User: The target is a carrier domain-containing protein from Actinomycetes.

Target sequence: MERAPVNRDEVLQEIHQIAKEFAASSGRTVNENSQNFLDAYGFTSLDALEFLLLLEERFGVTFEDEDLTEDTLTSEDRLAEYVVERLG

Starting nanobody, with each chain numbered sequentially: QVQLVETGGGLVQPGGSLKLSCAASGSTSGIFLWGWYRQAPGKQRELVATMLGEIPGDSEDSVKGRFTISRDNAKNTVYLQMNSLKPEDTAVYYCNALKLRGGRSHYWGQGTQVTVSS

Co-folded model of the target and the binder:
């Protein structure tokens, strides 16, 4: 039914790269000591939504309101897991 | 088409508290960002606090620690708990909802007046 092979580490690396590039292009200051990626990249709420739209386009996934939780908005690892689940 | 109705405003003394409510109706699916804004007489509308999905987002520095945004998904309602009110908080408070897909669409309520005065 599902179970397509998906390389989670590659998804995580792409998410990380997109976040870094978006933060840089937006003039944000990166805090390398934070696991909360909103804080790590200095994203406003609008920045976070723009970033999620970039992920939707890159991976062909769709986020829903219920997907915007503390877990998915505070950790690149958990966001990657969420994306991988939607790709499968 | 989303309709927003703010309630809970009123007259309060400095140091007092109010809780604002914003009830949404209509086509509310796809709203990812909720916000409270305020506009004092003669000033531009300014951001007070936002709710991103299920978590609090941005808040204006002058209200941090005093105002708390929250949400009740079952009722499509967003709240602003306002504590330790000061005269400079006097403004019309507006609820905003942002639909992201299909072009950005901001929806606004008509506002509720908050007056902080002795």
């Amino acid at each position: 039914m599902e179970r397509a092979p998906v390389n989670r580490d590659e998804v995580l690396q792409e998410i990380h790269q997109i976040a870094k590039e978006f933060a840089a292009s937006s003039g944000r200051t990166v805090n390398e000591n934070s696991q909360n990626f909103l804080d790590a990249y200095g994203f406003t709420s609008l920045d976070a939504l723009e970033f999620l739209l970039l992920l939707e386009e890159r991976f062909g996934v769709t986020f829903e309101d219920e997907d915007l939780t503390e877990d998915t908005l505070t950790s690149e690892d958990r966001l990657a897991e969420y994306v991988v689940e939607r790709l499968g | 088409q989303v309709q927003l109705v703010e309630t809970g405003g009123g007259l309060v003394q400095p140091g007092g508290s109010l809780k604002l409510s914003c009830a949404a109706s209509g086509s509310t699916s796809g709203i990812f960002l909720w916000g409270w804004y305020r506009q004092a007489p003669g000033k531009q509308r300014e951001l007070v606090a936002t709710m991103l999905g299920e978590i609090p987002g941005d808040s204006e520095d002058s209200v941090k620690g005093r105002f708390t945004i929250s949400r009740d998904n079952a009722k499509n309602t967003v709240y602003l708990q306002m504590n330790s009110l000061k005269p400079e908080d006097t403004a019309v408070y507006y609820c905003n909802a942002l639909k992201l897909r299909g072009g950005r669409s901001h929806y606004w309520g008509q506002g509720t007046q908050v007056t902080v005065s002795s």

Reply: Every structure and outcome here is a prediction, and none rests on a binding measurement.

User: The binder's L52, in CDR2, rests against target L49 and L73. Should I prioritize L52→G when choosing which binders to make?

Reply: No, predicted binding falls sharply, so the starting sequence remains the working design. The mutant cannot be placed reliably on the target. Glycine has no side chain, which probably leaves a gap between the target's leucines.

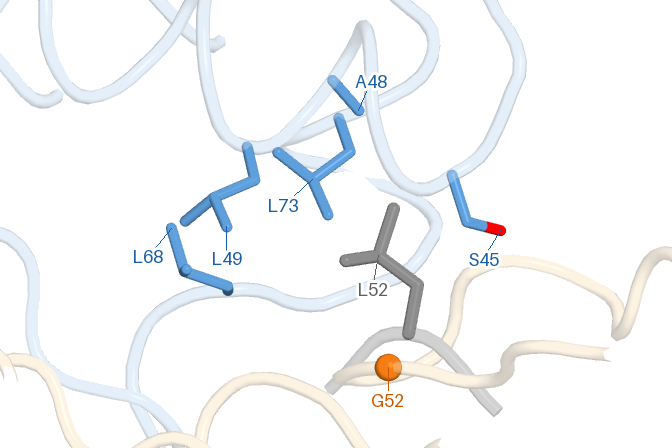
L52→G near target L49 and L73, with the old side chain gray, the new residue orange and target residues blue. Here and below, any dashes link polar atoms that lie close in one sampled model; only those that persist from model to model count as bonds in the text.

User: D58, also in CDR2, touches target T44 and hydrogen-bonds to the side chain and backbone of S45. Does D58→N make the binder less effective?

Reply: Yes, it is predicted to be less effective, and its position on the target becomes uncertain. Asparagine is similar in size but uncharged, so this site may need a carboxylate to accept those hydrogen bonds.

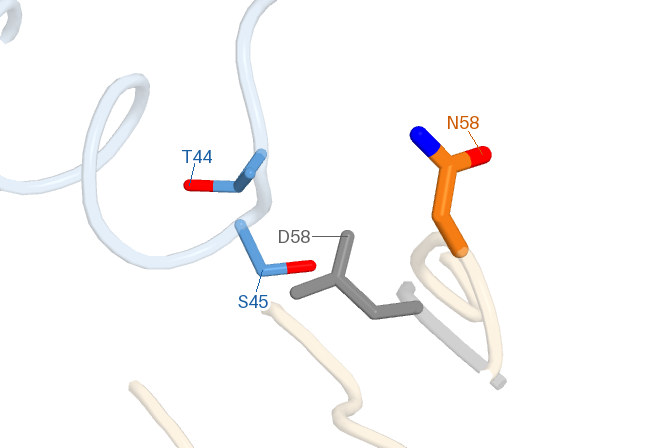
D58→N beside target T44 and S45.

User: R104 in CDR3 forms a salt bridge with target E50. I need a binder at least as good as the working design. Does R104→P clear that bar?

Reply: Yes, it roughly matches it in the predictions, though it is not adopted. Proline makes no lasting contact with the target, suggesting that the salt bridge contributes little.

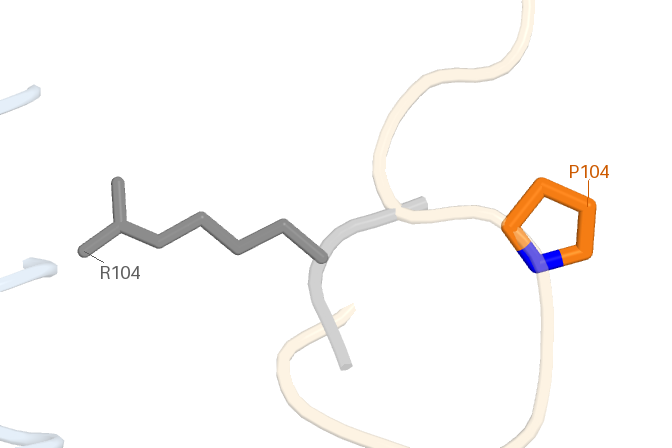
R104→P, with the old binder laid onto the new pose and no target residue close enough to draw.

User: The next mutant combines F32→S, L52→P and L100→P. F32 in CDR1 touches target L49, F63, E64, D65 and L68, L52 touches L49 and L73, and L100 in CDR3 touches L49 and L53. My colleague thinks it binds more poorly. Is that true?

Reply: The predictions side with your colleague, by a wide margin. No dependable binding arrangement emerges. Each substitution removes a hydrophobic neighbor of target L49, and the prolines may distort the loops, but their effects cannot be separated.

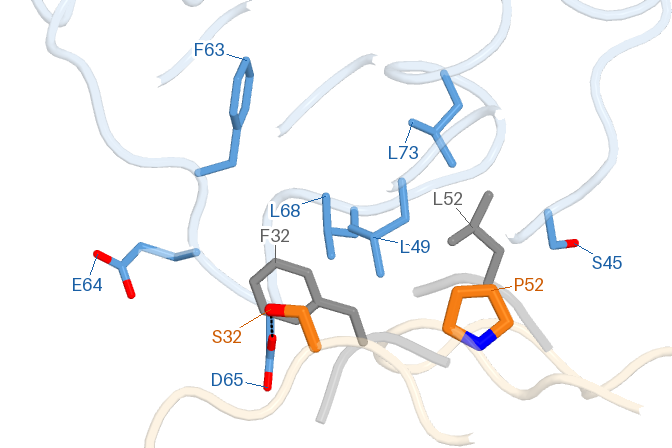
F32→S and L52→P near target L49, F63, L68 and L73.

User: G53 in CDR2 only grazes target D65 and L68. Would G53→L count as affinity-maturing?

Reply: No, it erodes predicted affinity and leaves the binder's placement unclear. There may be little room for a side chain here, or the loop may need glycine's backbone freedom.

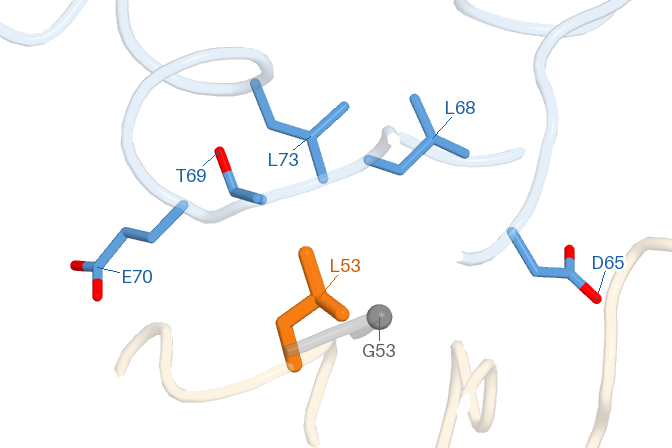
G53→L near target D65, L68 and L73.

User: Does L52→H, at the binder's contact with target L49 and L73, strengthen or weaken the complex?

Reply: It greatly weakens the modelled complex, which has no trustworthy pose. Histidine supplies bulk, but its flat, polar ring probably suits these leucines poorly.

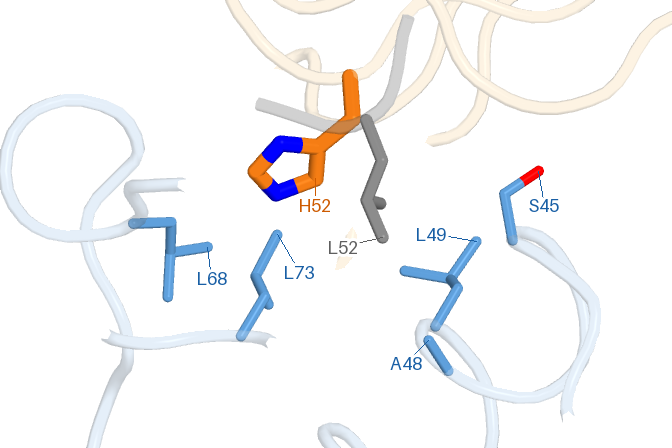
L52→H among target A48, L49, L68 and L73.

User: E54 in CDR2 touches target T69 and shares a backbone hydrogen bond with L68. L100 touches target L49 and L53, while R101 in CDR3 pairs with E56 and hydrogen-bonds to F63's backbone. Should I prioritize E54→I, L100→Y and R101→Y together?

Reply: No, expected binding drops steeply, and the binder finds no convincing position. Tyrosine could crowd position 100 or forfeit R101's charge pairing, and isoleucine could disturb CDR2, but no single substitution can be blamed.

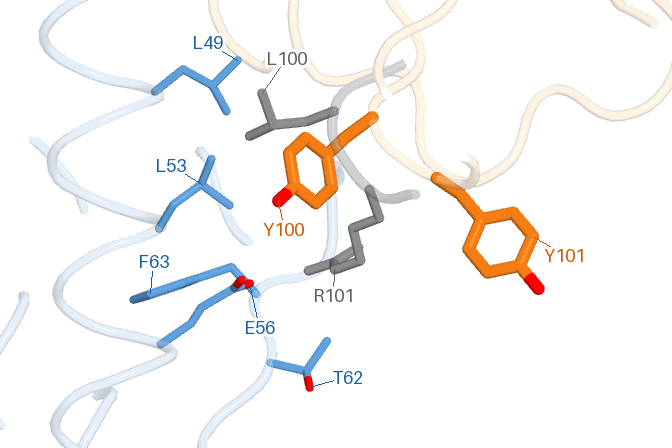
R101→Y and L100→Y near target L49, L53, E56 and F63.

User: Another mutant has E54→H, I55→F and G57→M, all in CDR2. E54 meets target L68 and T69, I55 touches E70 and L73, and G57 just brushes S45. Does this combination make the binder less effective?

Reply: No, it is predicted to be more effective and becomes the working design. H54 keeps the backbone bond to target L68 but loses T69. F55 adds T74 to isoleucine's contacts, M57 lies against L38 and S45, and the binder's L52 now reaches L68. Broader hydrophobic coverage is a plausible reason, though the credit belongs to the set.

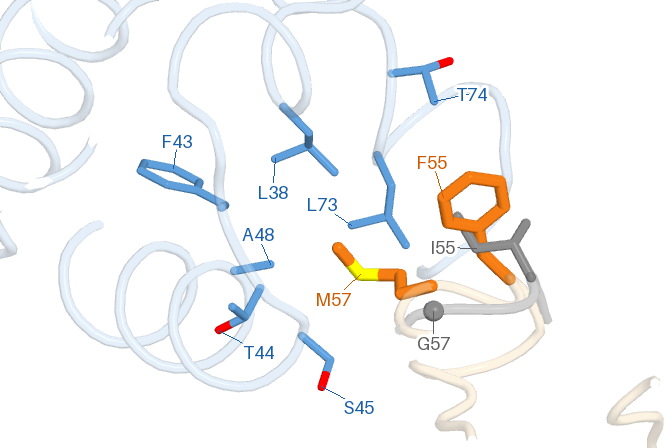
I55→F and G57→M near target L38, S45, L73 and T74.

User: F55 now sits against target E70, L73 and T74. Is F55→M at least as good as the working design?

Reply: Yes, the two are computed to be about level, and F55 stays. Methionine touches the same residues, although the binder's L52 loses target L68. A sizeable hydrophobic side chain seems sufficient, with or without a ring.

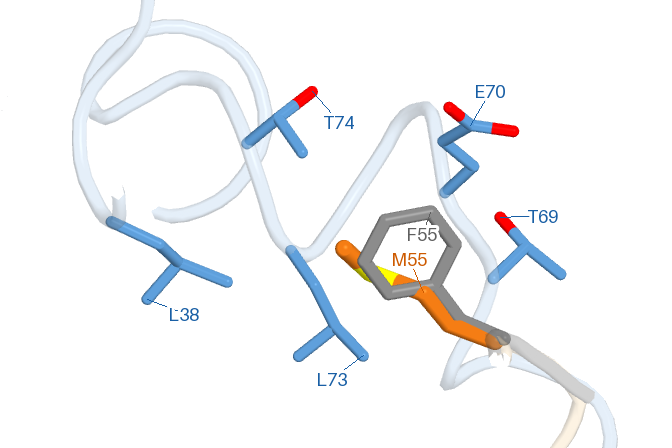
F55→M beside target E70, L73 and T74.

User: My colleague expects poorer binding from G53→Y, where glycine lightly touches target D65 and L68. What is your opinion?

Reply: Predicted binding is indeed much poorer. Tyrosine makes fuller contact with D65 and L68, and M57 gains target F43, but the binder's F32 loses F63, E64 and L68. The new ring appears to displace F32.

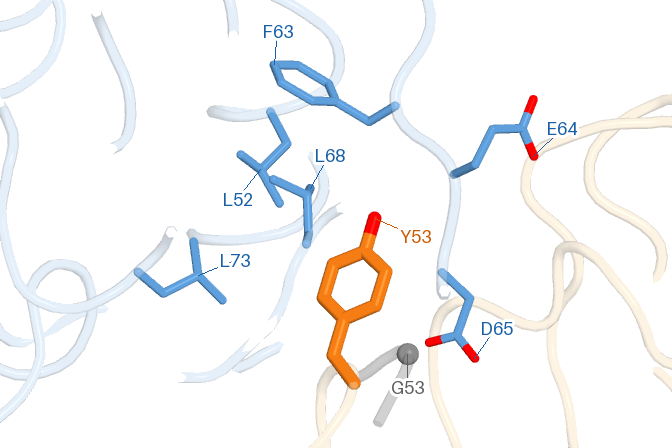
G53→Y near target F63, E64, D65 and L68.

User: The binder's L52 now touches target L49, L68 and L73. Would L52→D mature affinity?

Reply: No, modelled affinity erodes severely, and no reliable pose remains. Burying a charge among leucines is likely costly. Together with glycine and histidine, this suggests that the position needs both bulk and nonpolar character.

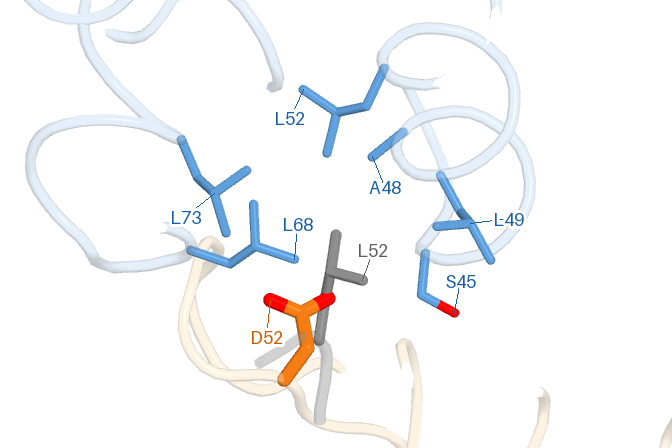
L52→D laid onto the earlier design's pose, near target L49, L68 and L73.

User: F32 lies across target L49, F63, E64, D65 and L68. Does F32→K strengthen or weaken the complex?

Reply: It strengthens the predicted complex and joins the working design. Lysine keeps L49 and hydrogen-bonds to F63's backbone, giving up the other contacts. H54 gains a hydrogen bond to target D65, and F55 reaches T69. Meanwhile L33 loses target L49, L52 loses L68, and R101 loses its salt bridge to E56. Lysine may fit because its carbon chain covers leucine while its positive tip suits the acidic surroundings.

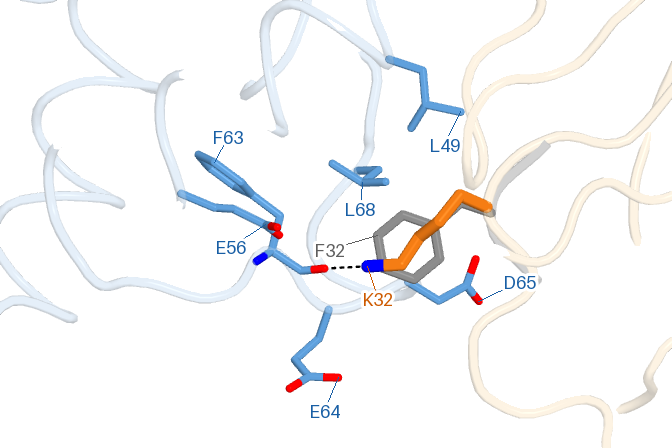
F32→K near target L49, E56, F63 and D65.

User: H54 rests against and hydrogen-bonds to target D65, and shares a backbone bond with L68. Should H54→G be a priority?

Reply: No, computed binding falls a long way. Glycine only skims D65 and L68, and the hydrogen bonds vanish, although L33 regains target L49. Glutamate and histidine both supported the backbone bond, so a side chain may help hold the loop in position.

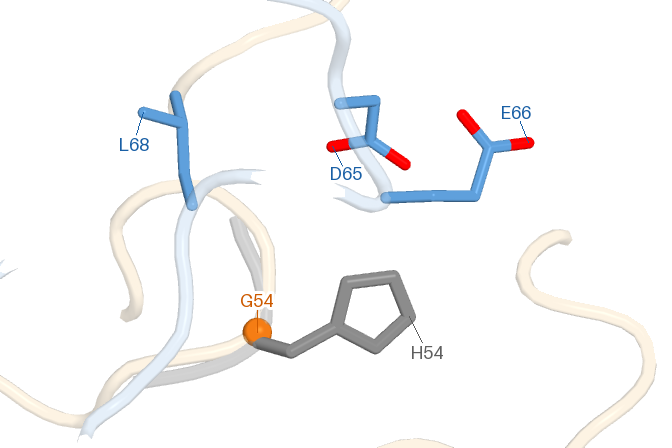
H54→G beside target D65, E66 and L68.

User: L33 in CDR1 touches target S45 and L46. Does L33→F make the binder less effective?

Reply: Yes, the predictions make it less effective, so leucine stays. Phenylalanine touches the same residues, and the contacts do not explain the decline.

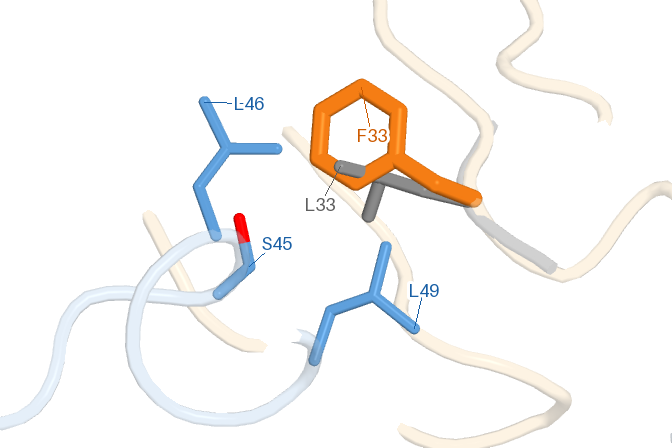
L33→F beside target S45, L46 and L49.

User: With K32 in place, G53 still makes only glancing contact with target D65 and L68. Does G53→Y at least match the working design in this setting?

Reply: No, it is predicted to fall short. Tyrosine contacts the target's L52, D65 and L68, and M57 gains F43, but F55 loses T69. Displacing F32 therefore cannot be the whole explanation. As with leucine, bulk here probably disturbs how CDR2 sits.

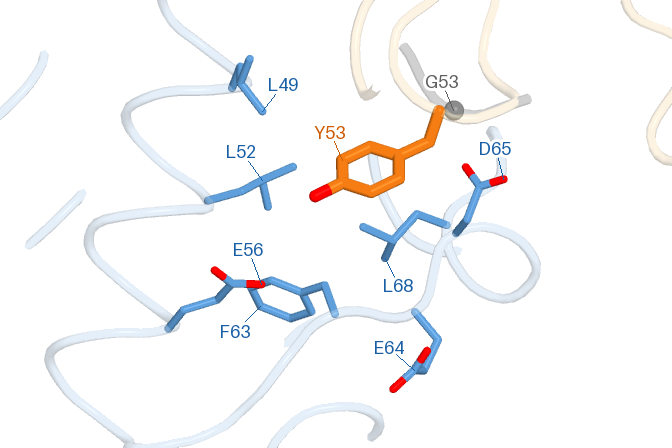
G53→Y near the target's L52, D65 and L68.

User: L100 in CDR3 touches target L49 and L53. My colleague thinks L100→V binds more poorly. Do you agree?

Reply: No, it is predicted to bind more strongly and is carried forward. Valine keeps L53 and gives up L49. The smaller side chain may let the loop settle more comfortably, but the contacts alone do not account for the gain.

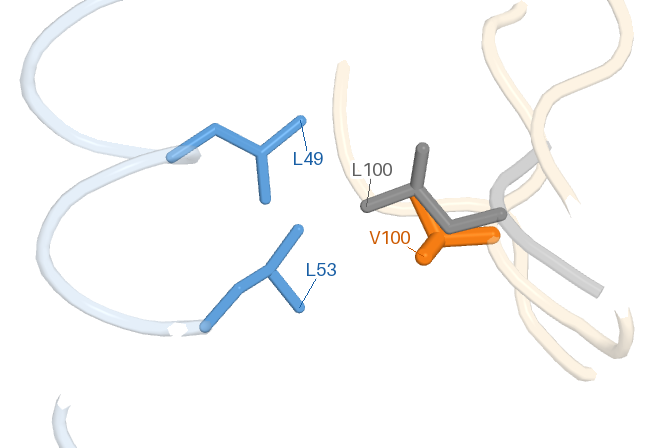
L100→V beside target L49 and L53.

User: Which design is best overall?

Reply: The one carrying F32→K, E54→H, I55→F, G57→M and L100→V. It is predicted to bind far better than the start, with moderate confidence in its interface.

Final sequence: QVQLVETGGGLVQPGGSLKLSCAASGSTSGIKLWGWYRQAPGKQRELVATMLGHFPMDSEDSVKGRFTISRDNAKNTVYLQMNSLKPEDTAVYYCNALKVRGGRSHYWGQGTQVTVSS

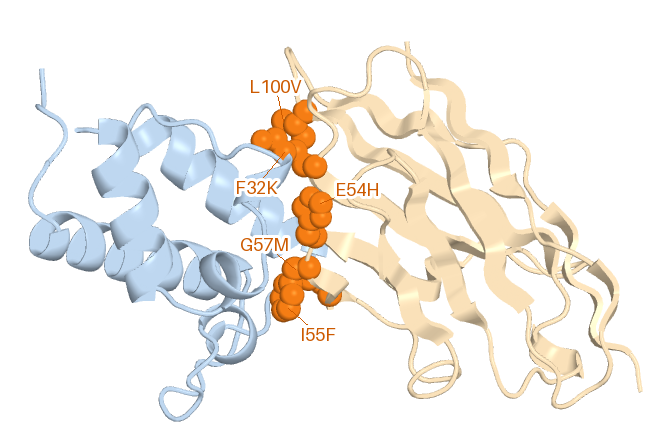
The final complex, with the target pale blue, the binder pale orange and side chains that differ from the start as orange spheres.

User: What does this target want from a binder?

Reply: The predictions favor hydrophobic cover over its helical surface, flanked by well-placed polar contacts, with CDR2 carrying much of the interface. The binder's L52 is central, touching target A48, L49 and L73 in the final model. Phenylalanine or methionine suits position 55 by target L73 and T74. M57 covers target L38 and A48, though its benefit is never isolated. In the other loops, leucine is preferred to phenylalanine at 33, and valine to leucine at 100.

Among polar contacts, the predictions favor D58 at target S45 and H54 at D65 and L68. They also favor K32, which in the final model bonds to target F63's backbone and forms a salt bridge with E56. The binder's T50, R71 and L98 contact target S45, D65 and L49 respectively but are untested, while R104's salt bridge appears dispensable.

They disfavor glycine or polar residues at 52, bulk at 53, glycine at 54 and asparagine at 58. Extra contact is not enough in itself, since Y53 touches more of the target and still lowers predicted binding.